# Fitting a nanobody to SdhE

The surface this nanobody covers on SdhE, an FAD assembly factor from Alphaproteobacteria, is a largely hydrophobic patch of helices and loops that also holds acidic side chains. All structures here are computed, and every outcome is a prediction drawn from those models rather than a measurement.

Target sequence: MIEENRLRRLKFRAWHRGTKEADLMVGGFFDAHAASFTEEQADLFEALLEEEDVDIMAWAIGVAPCPARYEGAMMDAMRKLDYVPIAK

Starting nanobody: QVQLVESGGGLVRPGGSLRLSCAASGSISSLFSVGWYRQAPGKQRELVARIFPSGIALYADSVKGRFTISRDNAKNAVYLQMNSLKPEDTAVYYCNALLLGRGLQEYWGQGTQVTVSS

Predicted complex (target, then binder):
């Protein structure tokens, strides 16, 4: 069970990346999936927040392989991109 | 359907420069990301550079410091400025665009030849 204050801090960091596309991808992913995080997934997501946004985005869109530590269910879900608003 | 047209390729001597252009049939501002790939004879296609909407860019290690990707919304184009060209840069260069819709949609141009030779 993830502590509520920790989730609030992770949400803030996920939505304050400094570019709109990174906010939508990282923050949007957090909002869609954080309620189901295990402690291990919360730790992994927190580590991911320390990576460069251009790298996170490249991994999520599949144009670069991510470090092995991030491979798994969380990155698979991030790569679905179904939480990012459709441009129209 | 997004159509991409590359231009600006050609023959250049080592140490020279070229600027490639990628024009899109729709607005480039509606694309999530645009990149350049290249394929030399007998080799696999490889990423050269990719740009995101904010201007953040990703480069292959082999071109860092020599190539610059940029976008110009007013001209509806993405550019690849290639400086300090080497024979190893000889390849067909392809523009690639990603659009977020129902999943990630990928579009390719037909390619433009770059030849770096004495």
């Amino acid at each position: 069970m993830i502590e509520e204050n920790r989730l609030r801090r992770l949400k803030f960091r996920a939505w304050h990346r400094g570019t709109k596309e990174a906010d939508l991808m990282v923050g949007g992913f957090f909002d869609a999936h954080a309620a189901s995080f295990t402690e291990e997934q919360a730790d992994l997501f927190e580590a991911l927040l320390e990576e460069e946004d251009v790298d996170i985005m490249a991994w999520a869109i599949g144009v670069a392989p991510c470090p092995a530590r991030y491979e798994g269910a969380m990155m698979d879900a991030m790569r679905k991109l179904d939480y990012v608003p459709i441009a129209k | 359907q997004v159509q991409l047209v590359e231009s600006g390729g050609g023959l250049v001597r080592p140490g020279g420069s070229l600027r490639l252009s990628c024009a899109a049939s729709g607005s480039i501002s509606s694309l999530f990301s645009v990149g350049w790939y290249r394929q030399a004879p007998g080799k696999q296609r490889e990423l050269v550079a990719r740009i995101f909407p904010s201007g953040i860019a990703l480069y292959a290690d082999s071109v860092k410091g020599r190539f610059t990707i940029s976008r110009d919304n007013a001209k509806n184009a993405v550019y690849l400025q290639m400086n300090s060209l080497k024979p190893e840069d000889t390849a067909v260069y392809y523009c690639n665009a990603l659009l977020l819709g129902r999943g990630l949609q990928e579009y390719w141009g037909q390619g433009t030849q770059v030849t770096v030779s004495s």

Numbering is sequential along each chain, without an antibody scheme. The binder's Phe32 (CDR1), Phe52 (CDR2), Leu98 and Leu104 (both CDR3) gather around target Ile61. Binder Ser54 hydrogen-bonds to target Glu21, while binder Leu100 rests on target Leu81 and Val84.

## Mutant 1

What happens when the starting design receives S54N, L99K and G101A?

Prediction: The combination is strongly deleterious. Binder Ser54 lies against target Thr19 and hydrogen-bonds to Glu21 through both backbone and side chain, whereas the other edited residues hardly meet SdhE. The mutant has no reliable placement, perhaps because the longer asparagine upsets those bonds.

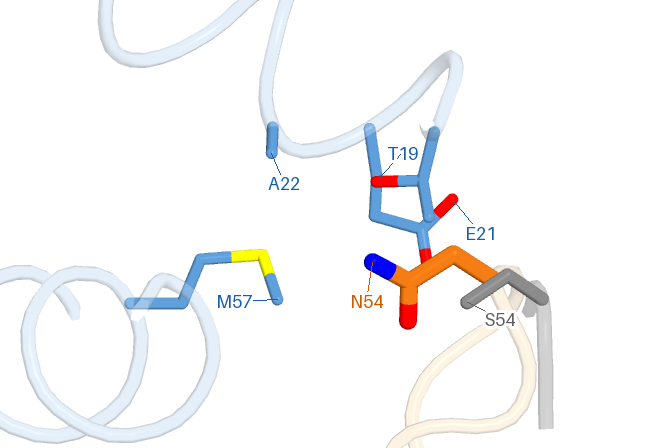
S54N overlaid on the earlier pose near target Thr19 and Glu21, with the old side chain gray, the new one orange and target residues blue. Each close-up shows one of several predicted models, with close polar atoms joined by dashes; the text counts only contacts that most of the models share.

## Mutant 2

How do S30D, F32W and F52L fare?

Prediction: They are highly deleterious, leaving the pose uncertain. Binder Phe32 normally covers target Glu21, Met25 and Ile61, and binder Phe52 covers target Val54, Met57 and Ile61. Enlarging one ring while removing the other may spoil their joint fit.

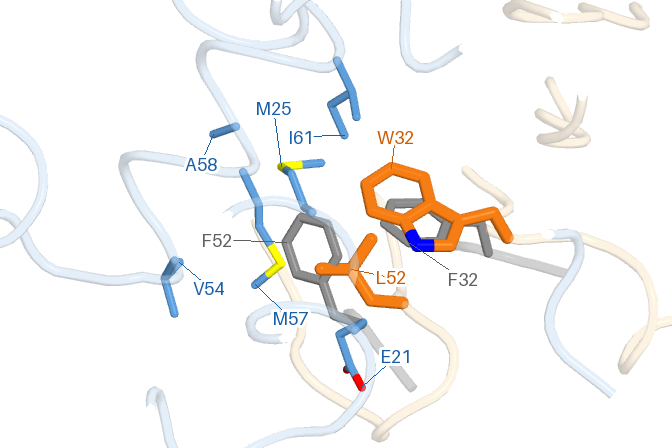
F52L and F32W beside target Met25, Met57 and Ile61.

## Mutant 3

What about F52P with L58I?

Prediction: This pair is severely deleterious, and no dependable complex emerges. Binder Leu58 only grazes target Val54, Asp55 and Ala58, so suspicion falls on the proline, which removes a well-packed ring and constrains the CDR2 backbone.

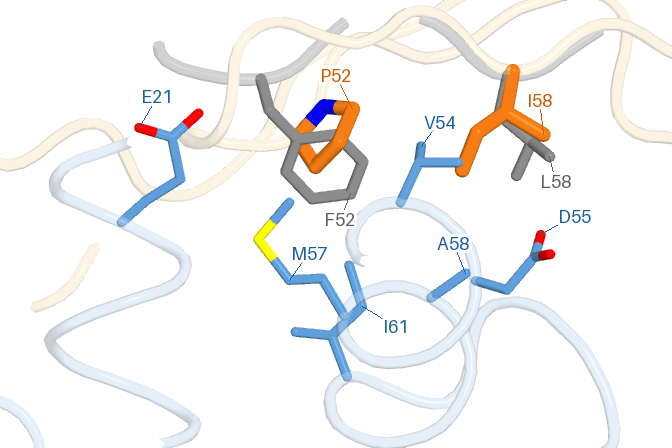
F52P and L58I superimposed on the earlier pose, near target Val54, Met57 and Ala58.

## Mutant 4

Where do P53L, S54K and L58K take the design?

Prediction: The effect is strongly deleterious. Lysines might seem suited to target Glu21 and Asp55, yet the mutant cannot be placed with confidence. Binder Pro53 and Ser54 already fit against that glutamate, and opposite charge probably cannot replace their packing and hydrogen bonds.

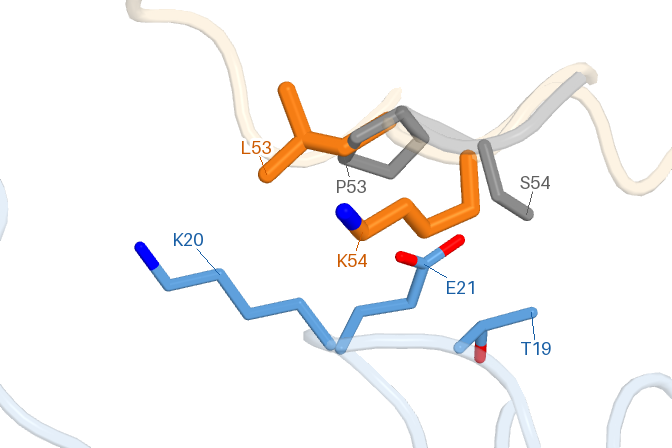
S54K and P53L laid over the earlier pose, beside target Thr19, Lys20 and Glu21.

## Mutant 5

What follows from I56S, L58A and G101E?

Prediction: These edits are very deleterious, with no trustworthy pose. Binder Ile56 sits on target Val54, which binder Leu58 also brushes. Shrinking both plausibly uncovers the valine, although the new charge near target Ile86 may contribute.

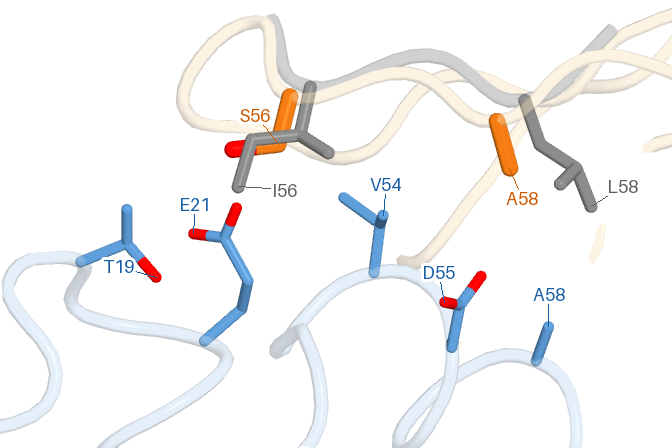
I56S and L58A near target Val54, Asp55 and Ala58.

## Mutant 6

How does the interface respond to I56T, L99E and Q105R?

Prediction: The set is strongly deleterious. Binder Thr56 keeps the isoleucine's contact with target Val54, and binder positions 99 and 105 have no stable contact before or after. Binder Leu58 settles onto target Val54, while binder Arg50 leaves target Val63. These small shifts do not explain so large a drop.

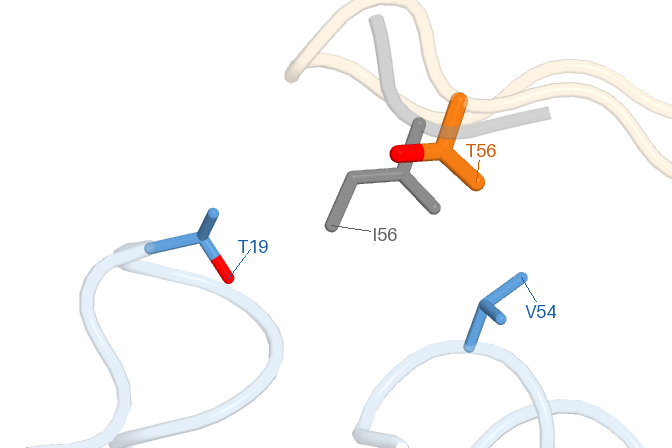
I56T beside target Thr19 and Val54.

## Mutant 7

What would you expect from P53N and L104W?

Prediction: Together they are highly deleterious. Beforehand, binder Pro53 leans on target Glu21, and binder Leu104 bridges target Ile61 and Leu81. Afterward the pose is unresolved, possibly because asparagine loosens CDR2 or tryptophan crowds the leucine's space.

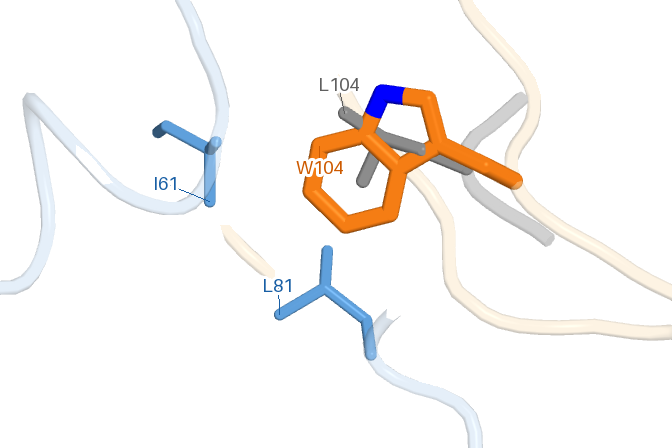
L104W overlaid on the earlier pose, with target Ile61 and Leu81.

## Mutant 8

And what of S30R with L98Y?

Prediction: The pair is beneficial. Binder Ser30 only skims target Ala87, whereas the longer arginine hydrogen-bonds to the backbone of target Lys88. Binder Tyr98 retains the leucine's contact with target Ile61 and extends to Val63. Either added reach could account for the gain. Both edits carry forward into the best design so far.

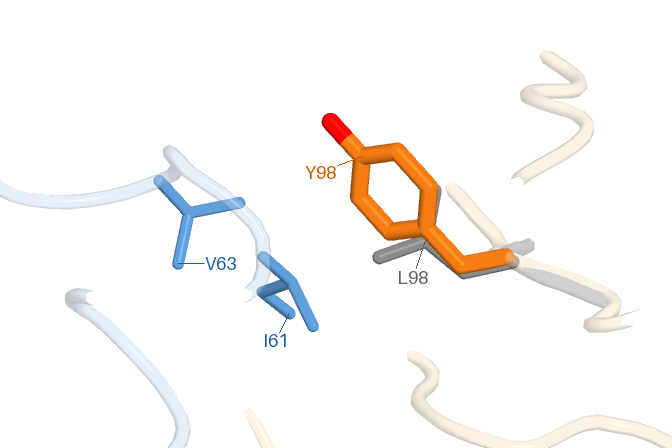
L98Y beside target Ile61 and Val63.

## Mutant 9

On this new background, what do S33R, L58Q and L100Y do?

Prediction: They are severely deleterious, and the binder finds no clear position. Binder Ser33 lies at the edge of target Ile61, while binder Leu58 meets target Val54 and binder Leu100 meets target Leu81 and Val84. Larger or more polar replacements may suit these oily partners poorly.

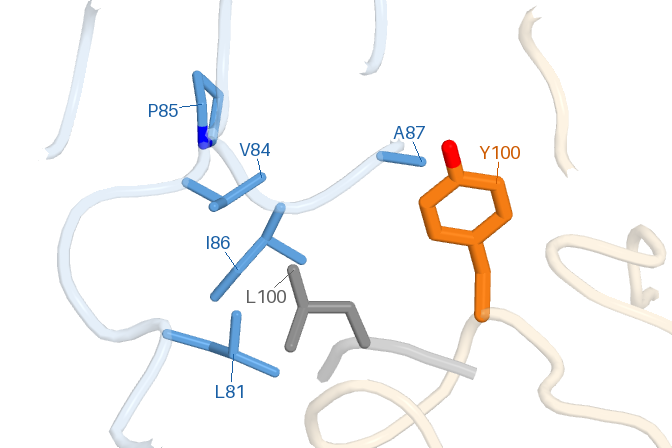
L100Y superimposed on the earlier pose, near target Leu81, Val84 and Ile86.

## Mutant 10

What is the effect of F32T, F52I and P53Y?

Prediction: It is strongly deleterious. In the best design so far, all three binder residues touch target Glu21, and both phenylalanines reach target Ile61. The mutant lacks a credible pose, suggesting that short, branched side chains cannot fill in for the rings, though the tyrosine could also interfere.

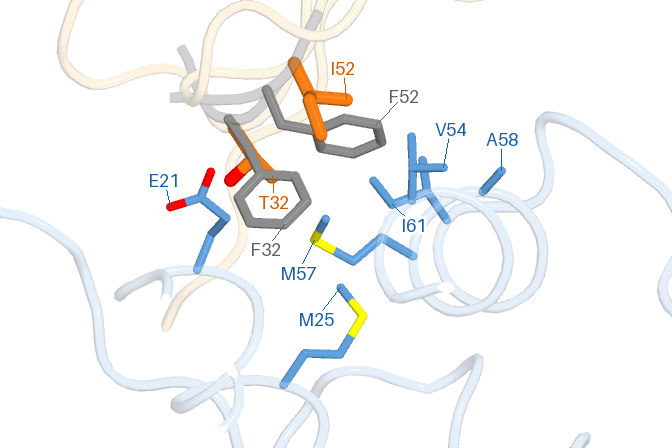
F52I and F32T near target Glu21, Met25, Met57 and Ile61.

## Mutant 11

How does CDR3 take L100Y and L104I?

Prediction: The outcome is very deleterious, with the binding geometry in doubt. Both binder leucines normally press against target Leu81. L100Y has now appeared in two poor mutants, hinting at limited room for a ring, but neither isolates it.

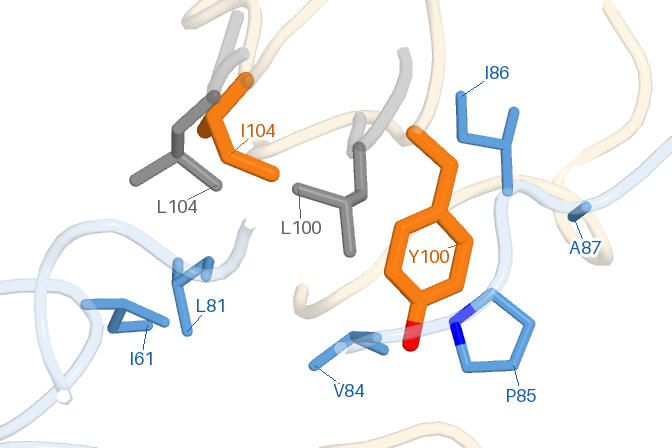
L100Y and L104I laid over the earlier pose, with target Ile61, Leu81 and Val84.

## Mutant 12

What if the edits are S33N and L100T?

Prediction: This mutant is also highly deleterious and has no settled pose. Binder Ser33 makes only glancing contact with target Ile61, so the likelier cause is the short, polar threonine, which may fail to cover target Leu81 and Val84 as leucine does.

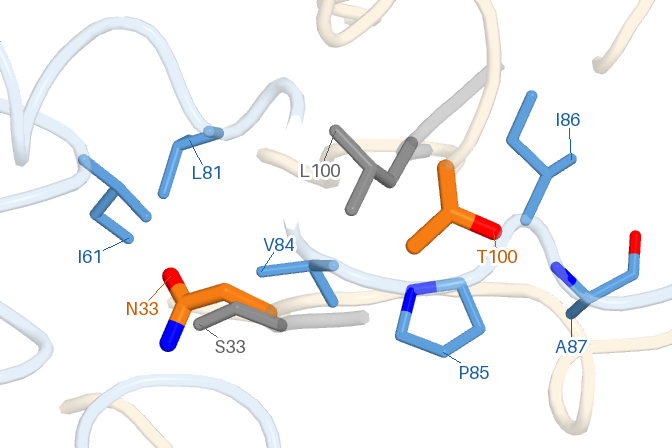
L100T and S33N overlaid on the earlier pose, near target Ile61, Leu81 and Val84.

## Mutant 13

What comes of S54H, I56F and A57W?

Prediction: The trio is strongly deleterious. Binder His54 still meets target Thr19 and hydrogen-bonds to Glu21, but the bond from the binder's backbone disappears. Binder Phe56 stays on target Val54 and Met57, and binder Trp57, like the alanine, scarcely reaches that valine.

Elsewhere, binder Phe52 exchanges target Glu21 for Ala58, and binder Phe32 and Leu100 gain target Met57 and Met25, respectively. The extra packing apparently cannot offset a disturbed fit around the glutamate.

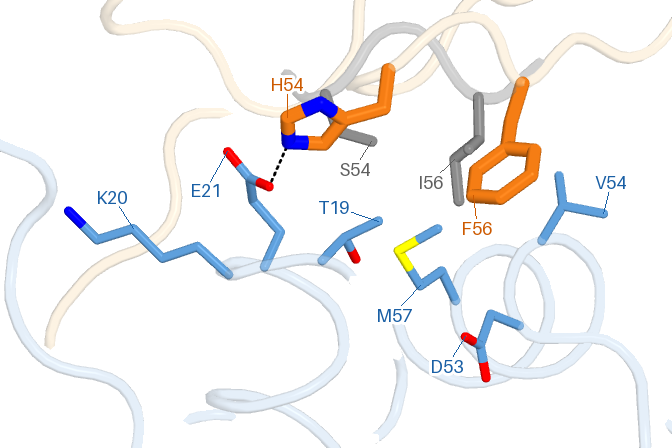
I56F and S54H beside target Thr19, Glu21, Val54 and Met57.

## Mutant 14

How do S33G and Y98L compare with the best design so far?

Prediction: They are severely deleterious. Binder Leu98 holds target Ile61 but gives up Val63, and binder Gly33 loses the serine's faint touch on target Ile61. The lost packing may matter, as may glycine's flexibility next to binder Phe32.

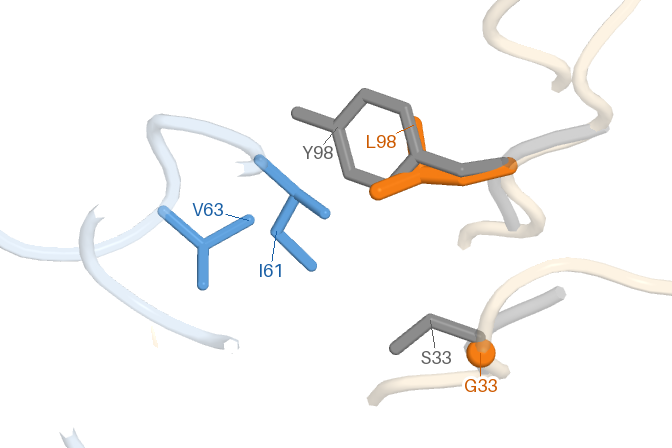
Y98L and S33G with target Ile61 and Val63.

## Mutant 15

What does pairing F52T with I56Y bring?

Prediction: The result is highly deleterious, without a convincing pose. Binder Phe52 spans target Glu21, Val54, Met57 and Ile61, while binder Ile56 shares only the valine and methionine. A ring at position 56 probably cannot substitute for one at 52.

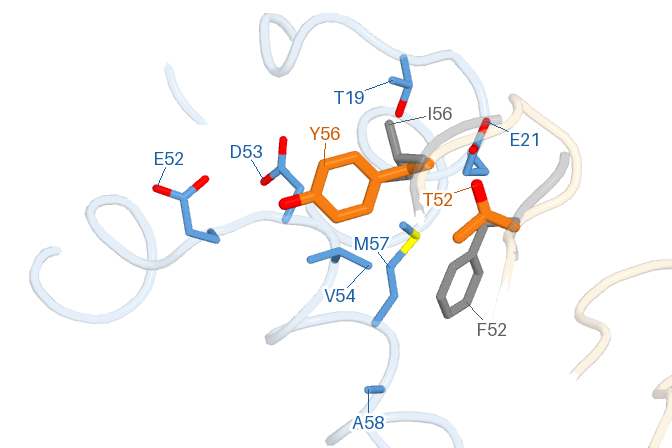
F52T and I56Y superimposed on the earlier pose, near target Glu21, Val54 and Met57.

## Mutant 16

Which way do R30L and R50S move the design?

Prediction: The move is strongly deleterious. Binder position 30 loses its hydrogen bond to the backbone of target Lys88, and binder position 50 loses its packing against target Val63. Neither shorter replacement makes a lasting contact, so the cost may come from giving these up with nothing in return.

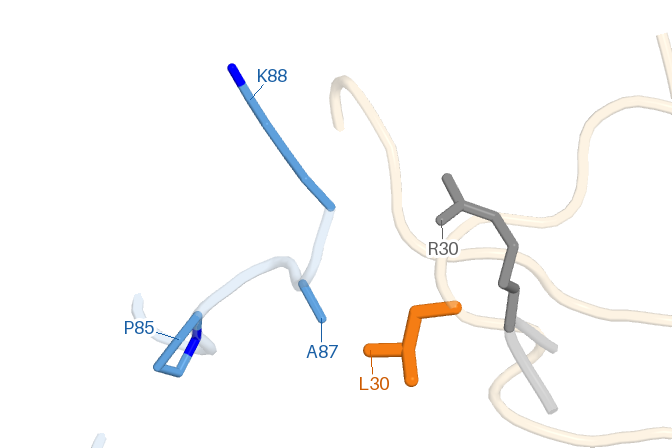
R30L near target Pro85, Ala87 and Lys88.

## Mutant 17

What happens with R50T, L58Y and Y98I?

Prediction: The combination is beneficial. Where binder Leu58 rests on target Val54 alone, the tyrosine spreads across target Val54, Asp55, Ala58 and Ala64. Binder Thr50 keeps only a trace of the arginine's contact with target Val63, and binder Ile98 leaves that valine while retaining target Ile61. However, Leu47 of the binder's framework now covers the valine.

Binder Arg30 also loses its hydrogen bond, and binder Leu104 leaves target Leu81. A broad ring lying over small alanines, together with the framework contact, plausibly outweighs these losses, although no edit is tested alone. All three are kept.

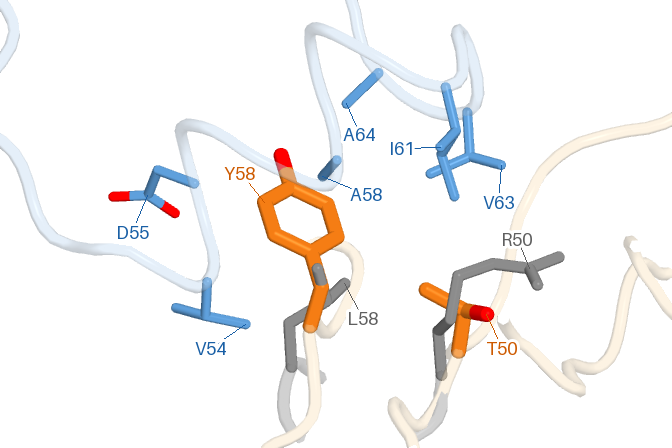
L58Y and R50T beside target Val54, Asp55, Ala58, Val63 and Ala64.

## What SdhE asks of a binder

Mutant 17 is the best design overall, differing from the start by S30R, R50T, L58Y and L98I. It is predicted to be far better than the starting nanobody, and its interface is modeled with confidence.

Final sequence: QVQLVESGGGLVRPGGSLRLSCAASGSISRLFSVGWYRQAPGKQRELVATIFPSGIAYYADSVKGRFTISRDNAKNAVYLQMNSLKPEDTAVYYCNAILLGRGLQEYWGQGTQVTVSS

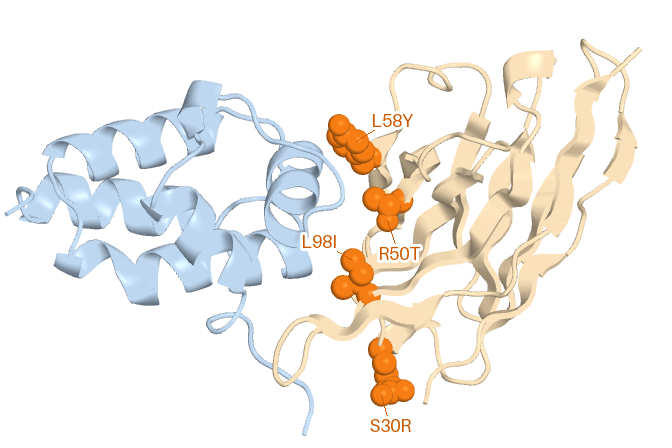
The final complex, with the target pale blue, the binder pale orange and side chains that differ from the start as orange spheres.

The predictions favor a hydrophobic center on target Ile61, built from binder Phe32, Phe52, Leu104 and a nonpolar or aromatic residue at 98. Around it, they favor binder Pro53 and the small, hydrogen-bonding Ser54 at target Glu21, binder Ile56 on target Val54 and Met57, and binder Leu100 on target Leu81 and Val84. Tyrosine at binder position 58 widens the footprint in the company of Thr50 and Ile98. Both improved designs keep target Val63 covered, though with different residues.

Because the edits come in groups, the cautions about single positions are inferences. The predictions favor avoiding replacements for the binder's two central phenylalanines, larger side chains at 53 and 54, and bulky or polar substitutes at 100.